# Binder design against a GFA family protein from Halomonas

The target is a GFA family protein from Halomonas.

Target sequence: MPIVFCHCKTCRKAHAAPFAPTAGVLRENFRWIRGEEKLSSFESSQGKLRHFCSVCGTHLVAERPSQPHVILRVATLDEDPGVKPEAHIWSSHDVSWLEYEDVPIYQEWQPNR

Starting binder sequence: QPPPERWYVVFIRTPRGTRRVAMAVARTKEEAGRLAIEDTKEPAGSEFRVFADASPDGRRVPVVASRVYRVPQ

Folding the sequences together gives this model.
Amino acid sequence: MPIVFCHCKTCRKAHAAPFAPTAGVLRENFRWIRGEEKLSSFESSQGKLRHFCSVCGTHLVAERPSQPHVILRVATLDEDPGVKPEAHIWSSHDVSWLEYEDVPIYQEWQPNR
Amino acid sequence: QPPPERWYVVFIRTPRGTRRVAMAVARTKEEAGRLAIEDTKEPAGSEFRVFADASPDGRRVPVVASRVYRVPQ
């Protein structure tokens, strides 16, 4: 299952983030085993549903019921799934203000805060 | 006290190479793996890799090392 970074507008708004790391899974290969009663759903655009945990707020799966696959949110995993991202998609919806290369990196809080 | 519940994602690979994904709320990786094996009824030799995901109660819980479960022959 390839991971792609989706920059589409509804992903950005749903996750309050510049993109969402995602993996597509055919419906025939995806199952909810236990916990569906903890889910709530939100229609972010016509025919697109986003399923999230109503207890903790974590988004887990997005889907269009008319399409043959569901889209797993992978940034929620607490462990490395062993696959690398392959592409950014929907760059035409990207935010214009985000630049990574000129931004300092701190492992935790910035110093002198 | 029982361990707190959390989401687990289970990645499944069958002997023929089919890849599946299951999601379950459970209290341990062992429980999530057992639930997935029992529910999906995958063939002997299938591998179930269980990964911790979101905690429904919002608590951070220690993540036990990755576990792989195999359907016995």

Every structure and outcome described here comes from computation, not from measurement.

## Ala22Trp

Ala22, in the binder's second strand, rests against target Ile33. From what the model says, Ala22Trp likely diminishes binding. The indole reaches target Arg31 as well as Ile33, but binder Val21 loses target Met1 and binder Ala24 loses Ile33. The bulky ring probably unsettles its neighbours along the strand.

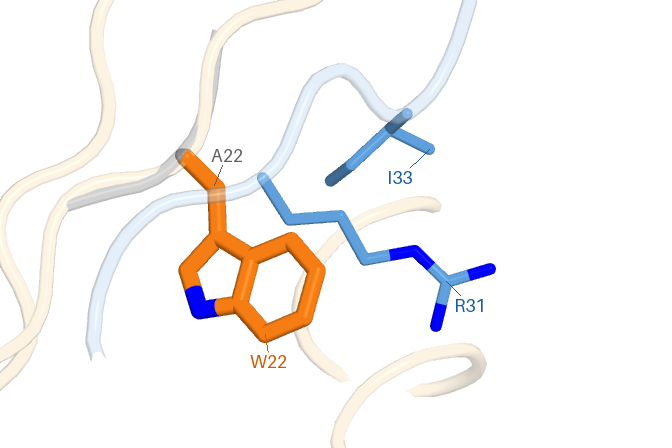
Ala22Trp beside target Arg31 and Ile33, with the old side chain gray, the new one orange and target residues blue. Only one of the repeated predictions is pictured each time, with dashes for its possible hydrogen bonds; a bond that most other predictions lack is treated as absent in the text.

## Arg6Tyr, Met23His, Glu31Asp and Ala52Phe

Binder Arg6 and Glu31 form salt bridges with target Asp78 and Arg34. Binder Met23 lies against target Phe30, Trp32 and Leu60, while Ala52 hydrogen-bonds through its backbone to target Asp78 and Glu79. The short version for these changes: much worse predicted binding. No reliable complex emerges. A polar histidine may suit the hydrophobic patch poorly, but any of the changes could contribute.

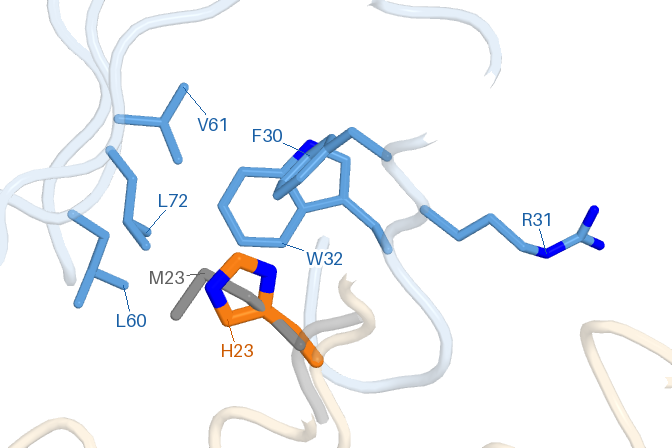
Met23His overlaid on the parent's pose, near target Phe30, Trp32 and Leu60.

## Ala22Gly, Leu35Gln, Ala36Leu and Phe51Ile

Binder Ala22 contacts target Ile33, which Leu35 and Ala36 in the binder's helix only graze. Phe51, in its third strand, meets target Glu79 and Pro81. The predicted binding call for this set is a loss. Leu36 gains Ile33 and Ile51 reaches target Leu77, but Gly22 nearly lets go of Ile33, and binder Glu31 loses its salt bridge. Glycine may loosen the strand, though its effect is not isolated.

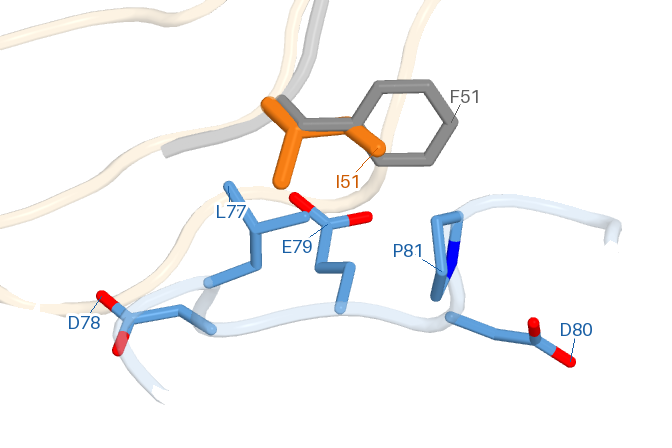
Phe51Ile beside target Leu77, Glu79 and Pro81.

## Val25Leu and Asp53Tyr

Binder Val25 hydrogen-bonds through its backbone to target Arg34 and touches Gly35 and Lys38. Binder Asp53 hydrogen-bonds to target Thr76 and touches Leu77. The model predicts that this pair weakens binding. Leu25 keeps the old contacts, but Tyr53 gives up Thr76, and the salt bridge from binder Glu5 to target Lys38 disappears. Losing these polar links plausibly explains the decline.

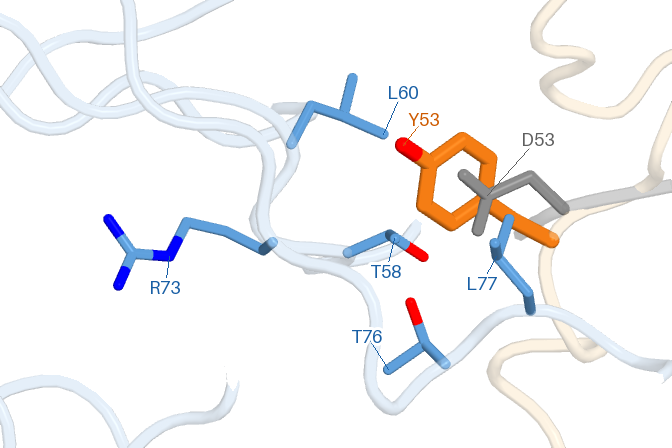
Asp53Tyr near target Thr76 and Leu77.

## Arg6Phe, Val21Tyr, Ala36Lys and Phe51Leu

Binder Arg6 pairs with target Asp78, and Val21 nestles among target Met1, Val25 and Phe30. Binder Ala36 skims target Ile33, while Phe51 meets target Glu79 and Pro81. In short, binding is expected to be much worse. The model cannot place the binder with confidence. Crowding by Tyr21 and removal of the Arg6 charge are possible causes that this design cannot separate.

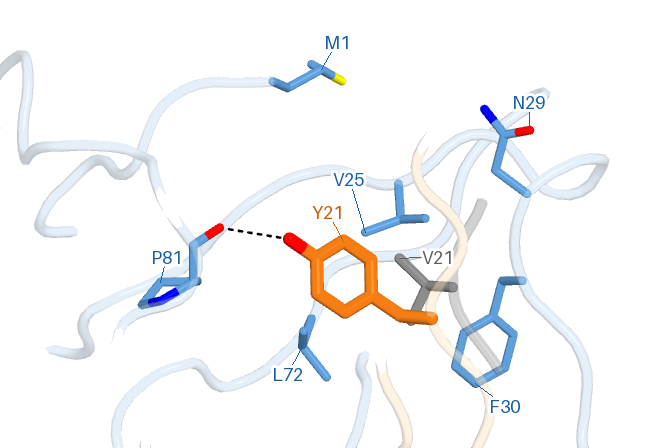
Val21Tyr near target Met1, Val25 and Phe30.

## Pro56Leu and Val63Ala

In the binder's loop regions, Pro56 touches target Val55 and Val63 brushes target Asp78. The predicted call for this pair is a large loss. Leu56 lies against target Cys56 and Thr58, while Ala63 has no lasting contact. Binder Arg6 loses its salt bridge to Asp78, and binder Asp53 comes close to that same acid, suggesting repulsion between like charges.

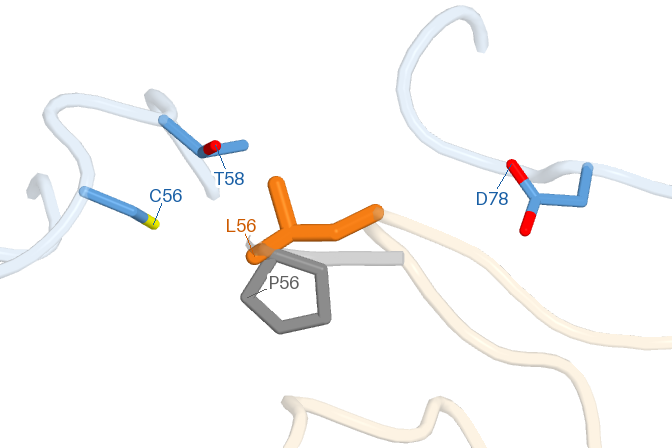
Pro56Leu near target Cys56, Thr58 and Asp78, with the old binder overlaid on the new pose.

## Arg19His, Glu31Asp, Phe51Trp and Val64Ile

Binder Glu31 pairs with target Arg34, and Phe51 meets target Glu79 and Pro81. Binder Arg19 only grazes target Met1 and Asn29, as Val64 does Glu79. According to the model, these changes likely diminish binding sharply. Asp31 loses the salt bridge, probably because it is too short, and Trp51 retains only Glu79. His19 and Ile64 remain peripheral.

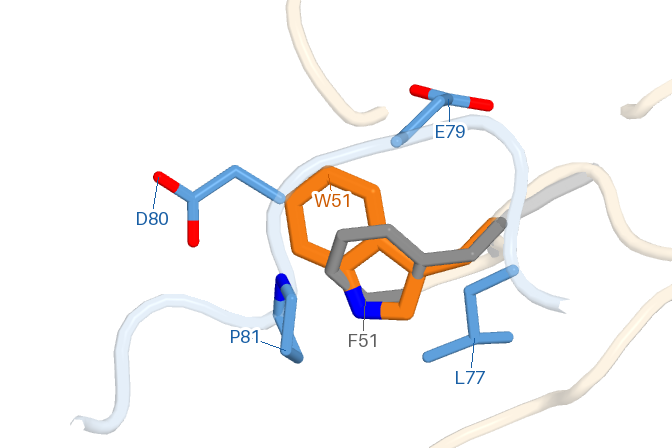
Phe51Trp beside target Leu77, Glu79 and Pro81.

## Val25Leu and Asp39Ser

Binder Val25 sits against target Arg34, Gly35 and Lys38. Asp39, in the binder's helix, forms a salt bridge with target Arg31 and touches Ile33. The short version for this pair: binding is predicted to be far weaker. Ser39 replaces the salt bridge with a backbone hydrogen bond, and binder Glu5 loses target Lys38. That second loss accompanies both Leu25 designs, so leucine may disturb this corner.

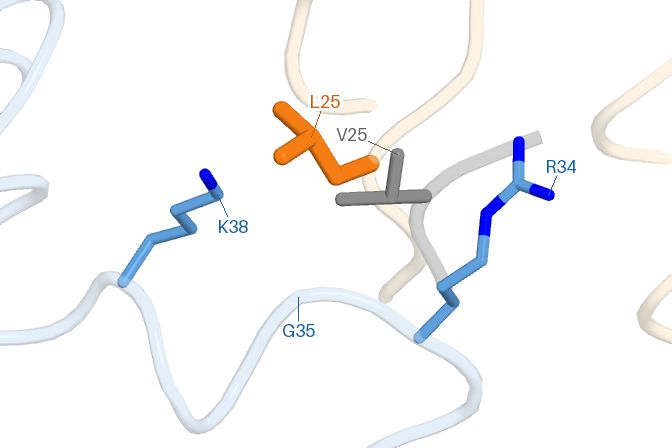
Val25Leu beside target Arg34, Gly35 and Lys38.

## Asp39Gln and Phe51Tyr

Binder Asp39 engages target Arg31 and Ile33, while Phe51 meets target Glu79 and Pro81. The computed binding call for the pair is a loss. Gln39 keeps only Ile33, and Tyr51 finds no new partner. Binder Ala52 and Pro56 lose target Glu79 and Val55, respectively. These scattered losses may add up, but neither change can be singled out.

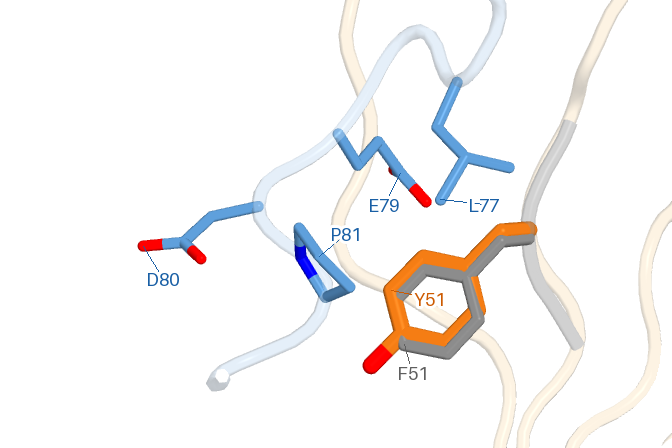
Phe51Tyr beside target Leu77, Glu79 and Pro81.

## Asp53Ser

Asp53, in the binder's third strand, hydrogen-bonds to target Thr76 and touches Leu77. From what the model says, Asp53Ser likely has little effect on binding. Serine gives up Leu77 but bonds to both the side chain and backbone of Thr76. A small hydroxyl group apparently serves as well as a carboxylate. The starting sequence remains the parent.

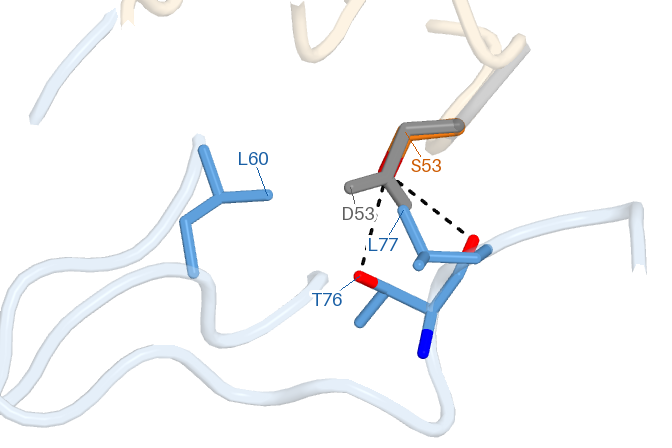
Asp53Ser beside target Thr76 and Leu77.

## Phe51Leu

Binder Phe51 lies against target Glu79 and Pro81. The short version for Phe51Leu: better predicted binding. Leucine keeps both contacts and adds target Leu77, while binder Arg49 gains a hydrogen bond to the Pro81 backbone. A branched aliphatic side chain seems to fit this target loop better than a flat ring. This design becomes the parent sequence.

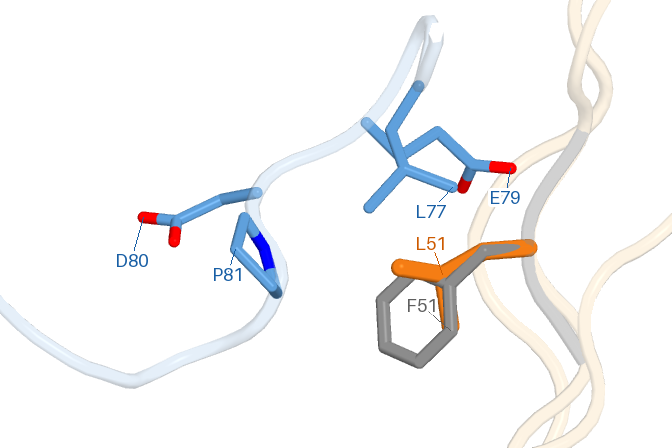
Phe51Leu beside target Leu77, Glu79 and Pro81.

## Asp39Glu, Asp53Ser, Pro56Leu and Val64Pro

Binder Asp39 pairs with target Arg31, and Asp53 bonds to target Thr76. Binder Pro56 now touches target Cys53 and Val55, while Val64 skims target Glu79. The predicted call for this set is a gain, and all its changes pass into the parent sequence.

Glu39 trades the salt bridge for a backbone hydrogen bond, Ser53 holds Thr76, and Leu56 contacts target Lys38 and Val55. Pro64 stays peripheral, while binder Leu35 gains target Arg34. No single change earns the credit. Leu56 may fare better here than before because Ser53 leaves no acid at that position to repel target Asp78.

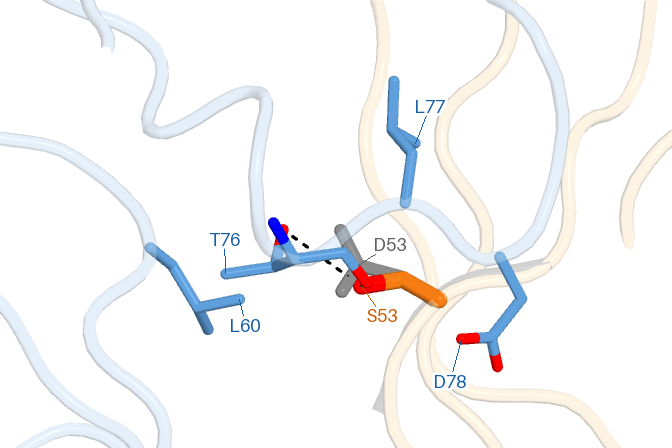
Asp53Ser near target Thr76, Leu77 and Asp78.

## Met23Glu and Leu56Met

Binder Met23 covers target Phe30, Trp32 and Leu60, and Leu56 touches target Lys38 and Val55. By the model's account, this pair likely diminishes binding greatly. No dependable binding geometry is found. Burying a carboxylate among hydrophobic residues is costly, making Glu23 the more probable cause.

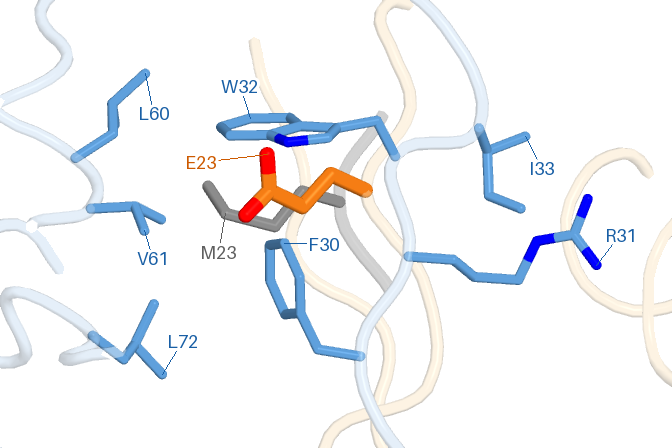
Met23Glu overlaid on the parent's pose, near target Phe30, Trp32 and Leu60.

## Arg19Glu

Arg19, in the binder's second strand, makes only glancing contact with target Asn29. In brief, Arg19Glu is expected to leave binding about the same. Glutamate gains a hydrogen bond to the backbone of target Met1, but a bond at the rim probably competes with water and adds little. The parent sequence keeps arginine.

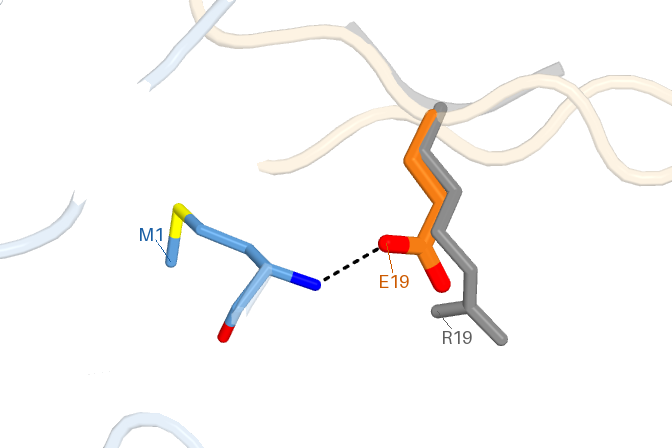
Arg19Glu beside target Met1.

## Thr40Tyr, Val50Asn, Ala52His and Val63Arg

Binder Thr40 grazes target Arg31 and Ile33, and Val50 grazes target Glu79. Binder Ala52 bonds through its backbone to target Asp78 and Glu79, which Val63 also touches. The computed call is a large loss.

Tyr40 bonds to the backbone of target Asn29 and Arg31, and binder Glu39 gains a salt bridge to Arg31. However, His52 loses the Glu79 bond, Arg63 finds no stable partner, and Asn50 stays marginal. Binder Arg20, Leu35 and Arg49 also lose interactions. The new bonds may come at the expense of the wider fit.

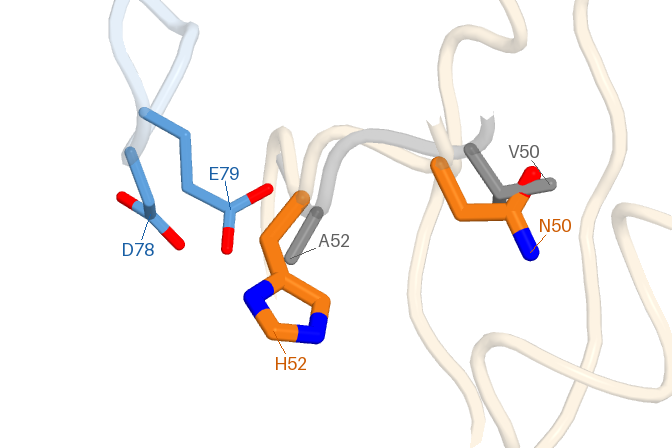
Ala52His and Val50Asn beside target Asp78 and Glu79.

## Leu51Ile

Binder Leu51 contacts target Leu77, Glu79 and Pro81. The model indicates that Leu51Ile likely makes little difference to binding. Isoleucine loses Pro81 but keeps the others, which suggests that reaching Leu77 matters more. Leucine stays in the parent sequence.

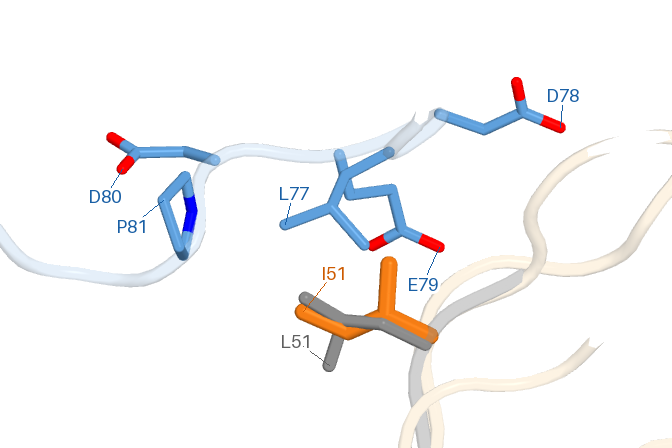
Leu51Ile beside target Leu77, Glu79 and Pro81.

## Ala36Val and Arg60His

Ala36, in the binder's helix, hardly reaches target Ile33, and loop residue Arg60 has no persistent target contact. The short version for this pair: better predicted binding. Val36 now packs against Ile33, as does binder Leu35, although Leu51 and Val63 shed contacts. His60 stays clear of the target. Fuller burial of Ile33 is the likelier explanation, though the changes are not tested separately. Both enter the parent sequence.

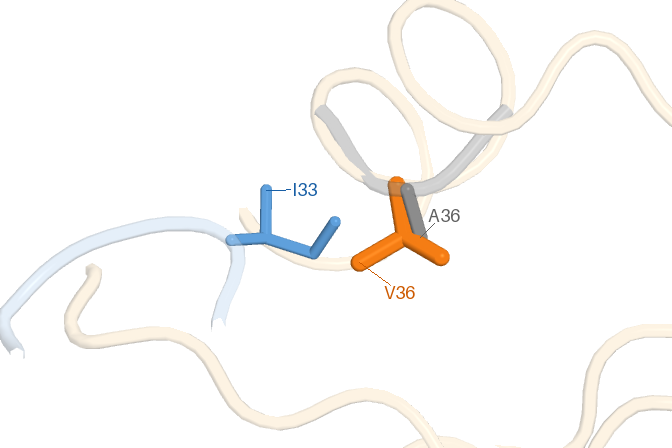
Ala36Val beside target Ile33.

## Trp7Tyr, Val25Tyr, Ala26Lys and Ala52Asn

Trp7, in the binder's first strand, spans target Trp32, Gly35, Leu39, Cys53 and Leu60. Binder Val25 bonds to target Arg34, Ala26 brushes it, and Ala52 pairs with the backbone of target Asp78. The predicted call is a large loss, with no credible docked arrangement. Tyr7 may cover the hydrophobic surface less well and Tyr25 may crowd its neighbours, but their effects remain entangled.

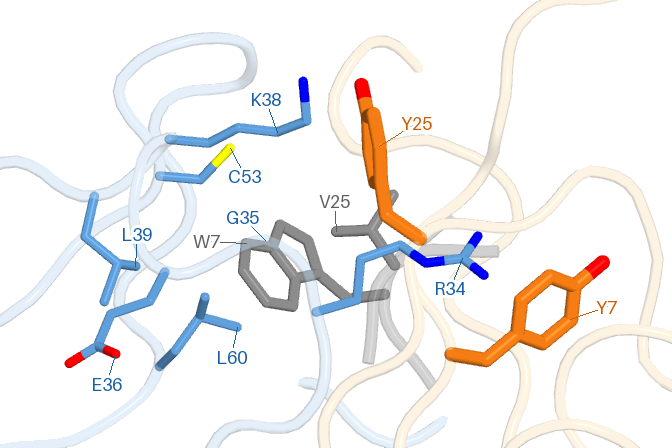
Trp7Tyr and Val25Tyr overlaid on the parent's pose, near target Arg34, Gly35, Lys38, Leu39 and Leu60.

## Met23Glu and Val36Glu

Binder Met23 rests on target Phe30, Trp32 and Leu60, and Val36 on target Ile33. From what the model says, these changes likely weaken binding severely. The binder's placement becomes uncertain. Both changes put charge against hydrophobic surface, which probably costs more in lost hydration than it returns.

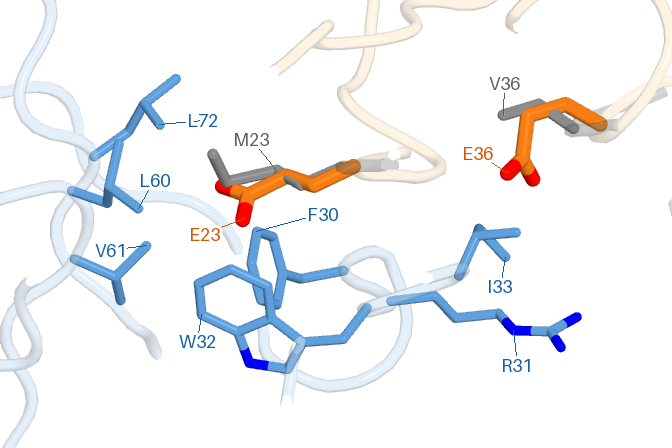
Met23Glu and Val36Glu overlaid on the parent's pose, near target Phe30, Trp32, Ile33 and Leu60.

## What the target asks of a binder

The best design carries Ala36Val, Asp39Glu, Phe51Leu, Asp53Ser, Pro56Leu, Arg60His and Val64Pro. It is predicted to bind far better than the starting sequence, with a confidently modelled interface.

Final binder sequence: QPPPERWYVVFIRTPRGTRRVAMAVARTKEEAGRLVIEETKEPAGSEFRVLASASLDGRHVPVPASRVYRVPQ

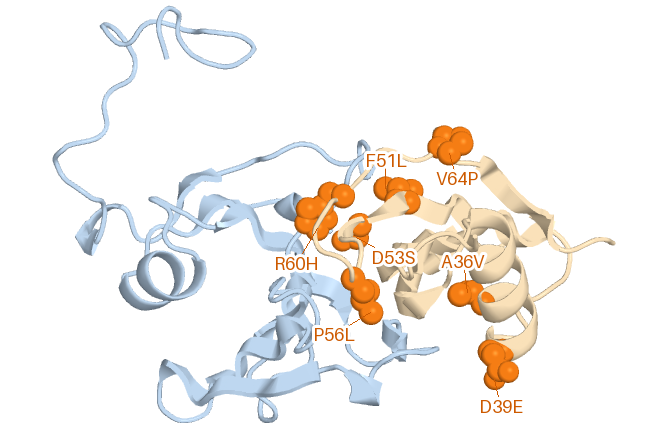
The final complex, with the target pale blue, the binder pale orange and side chains that differ from the start as orange spheres.

The predictions favor a binder strand whose Val21, Met23 and Val25 pair backbone to backbone with the target from Asn29 to Arg34. Binder Trp7, Val21 and Met23 supply hydrophobic cover for target Phe30, Trp32 and Leu60. Around target Ile33, the preferred arrangement is a small alanine at binder position 22, with Leu35 and Val36 closing in from the helix.

Along target Thr76 to Pro81, the predictions favor leucine or isoleucine at binder position 51, alanine at 52 with its backbone bonded to Asp78, and a small hydrogen-bonding serine or aspartate at 53. The best design also retains salt bridges from binder Glu5, Arg6, Lys29 and Glu31 to target Lys38, Asp78, Glu79 and Arg34, respectively. Binder position 19 tolerates either charge, and a salt bridge from position 39 appears dispensable.

The predictions argue against tryptophan at binder position 22. On evidence from combined changes only, they also discourage polar or charged residues at 23, charge at 36, larger side chains at 21, 25 and 52, a shorter acid at 31, and loss of Arg6.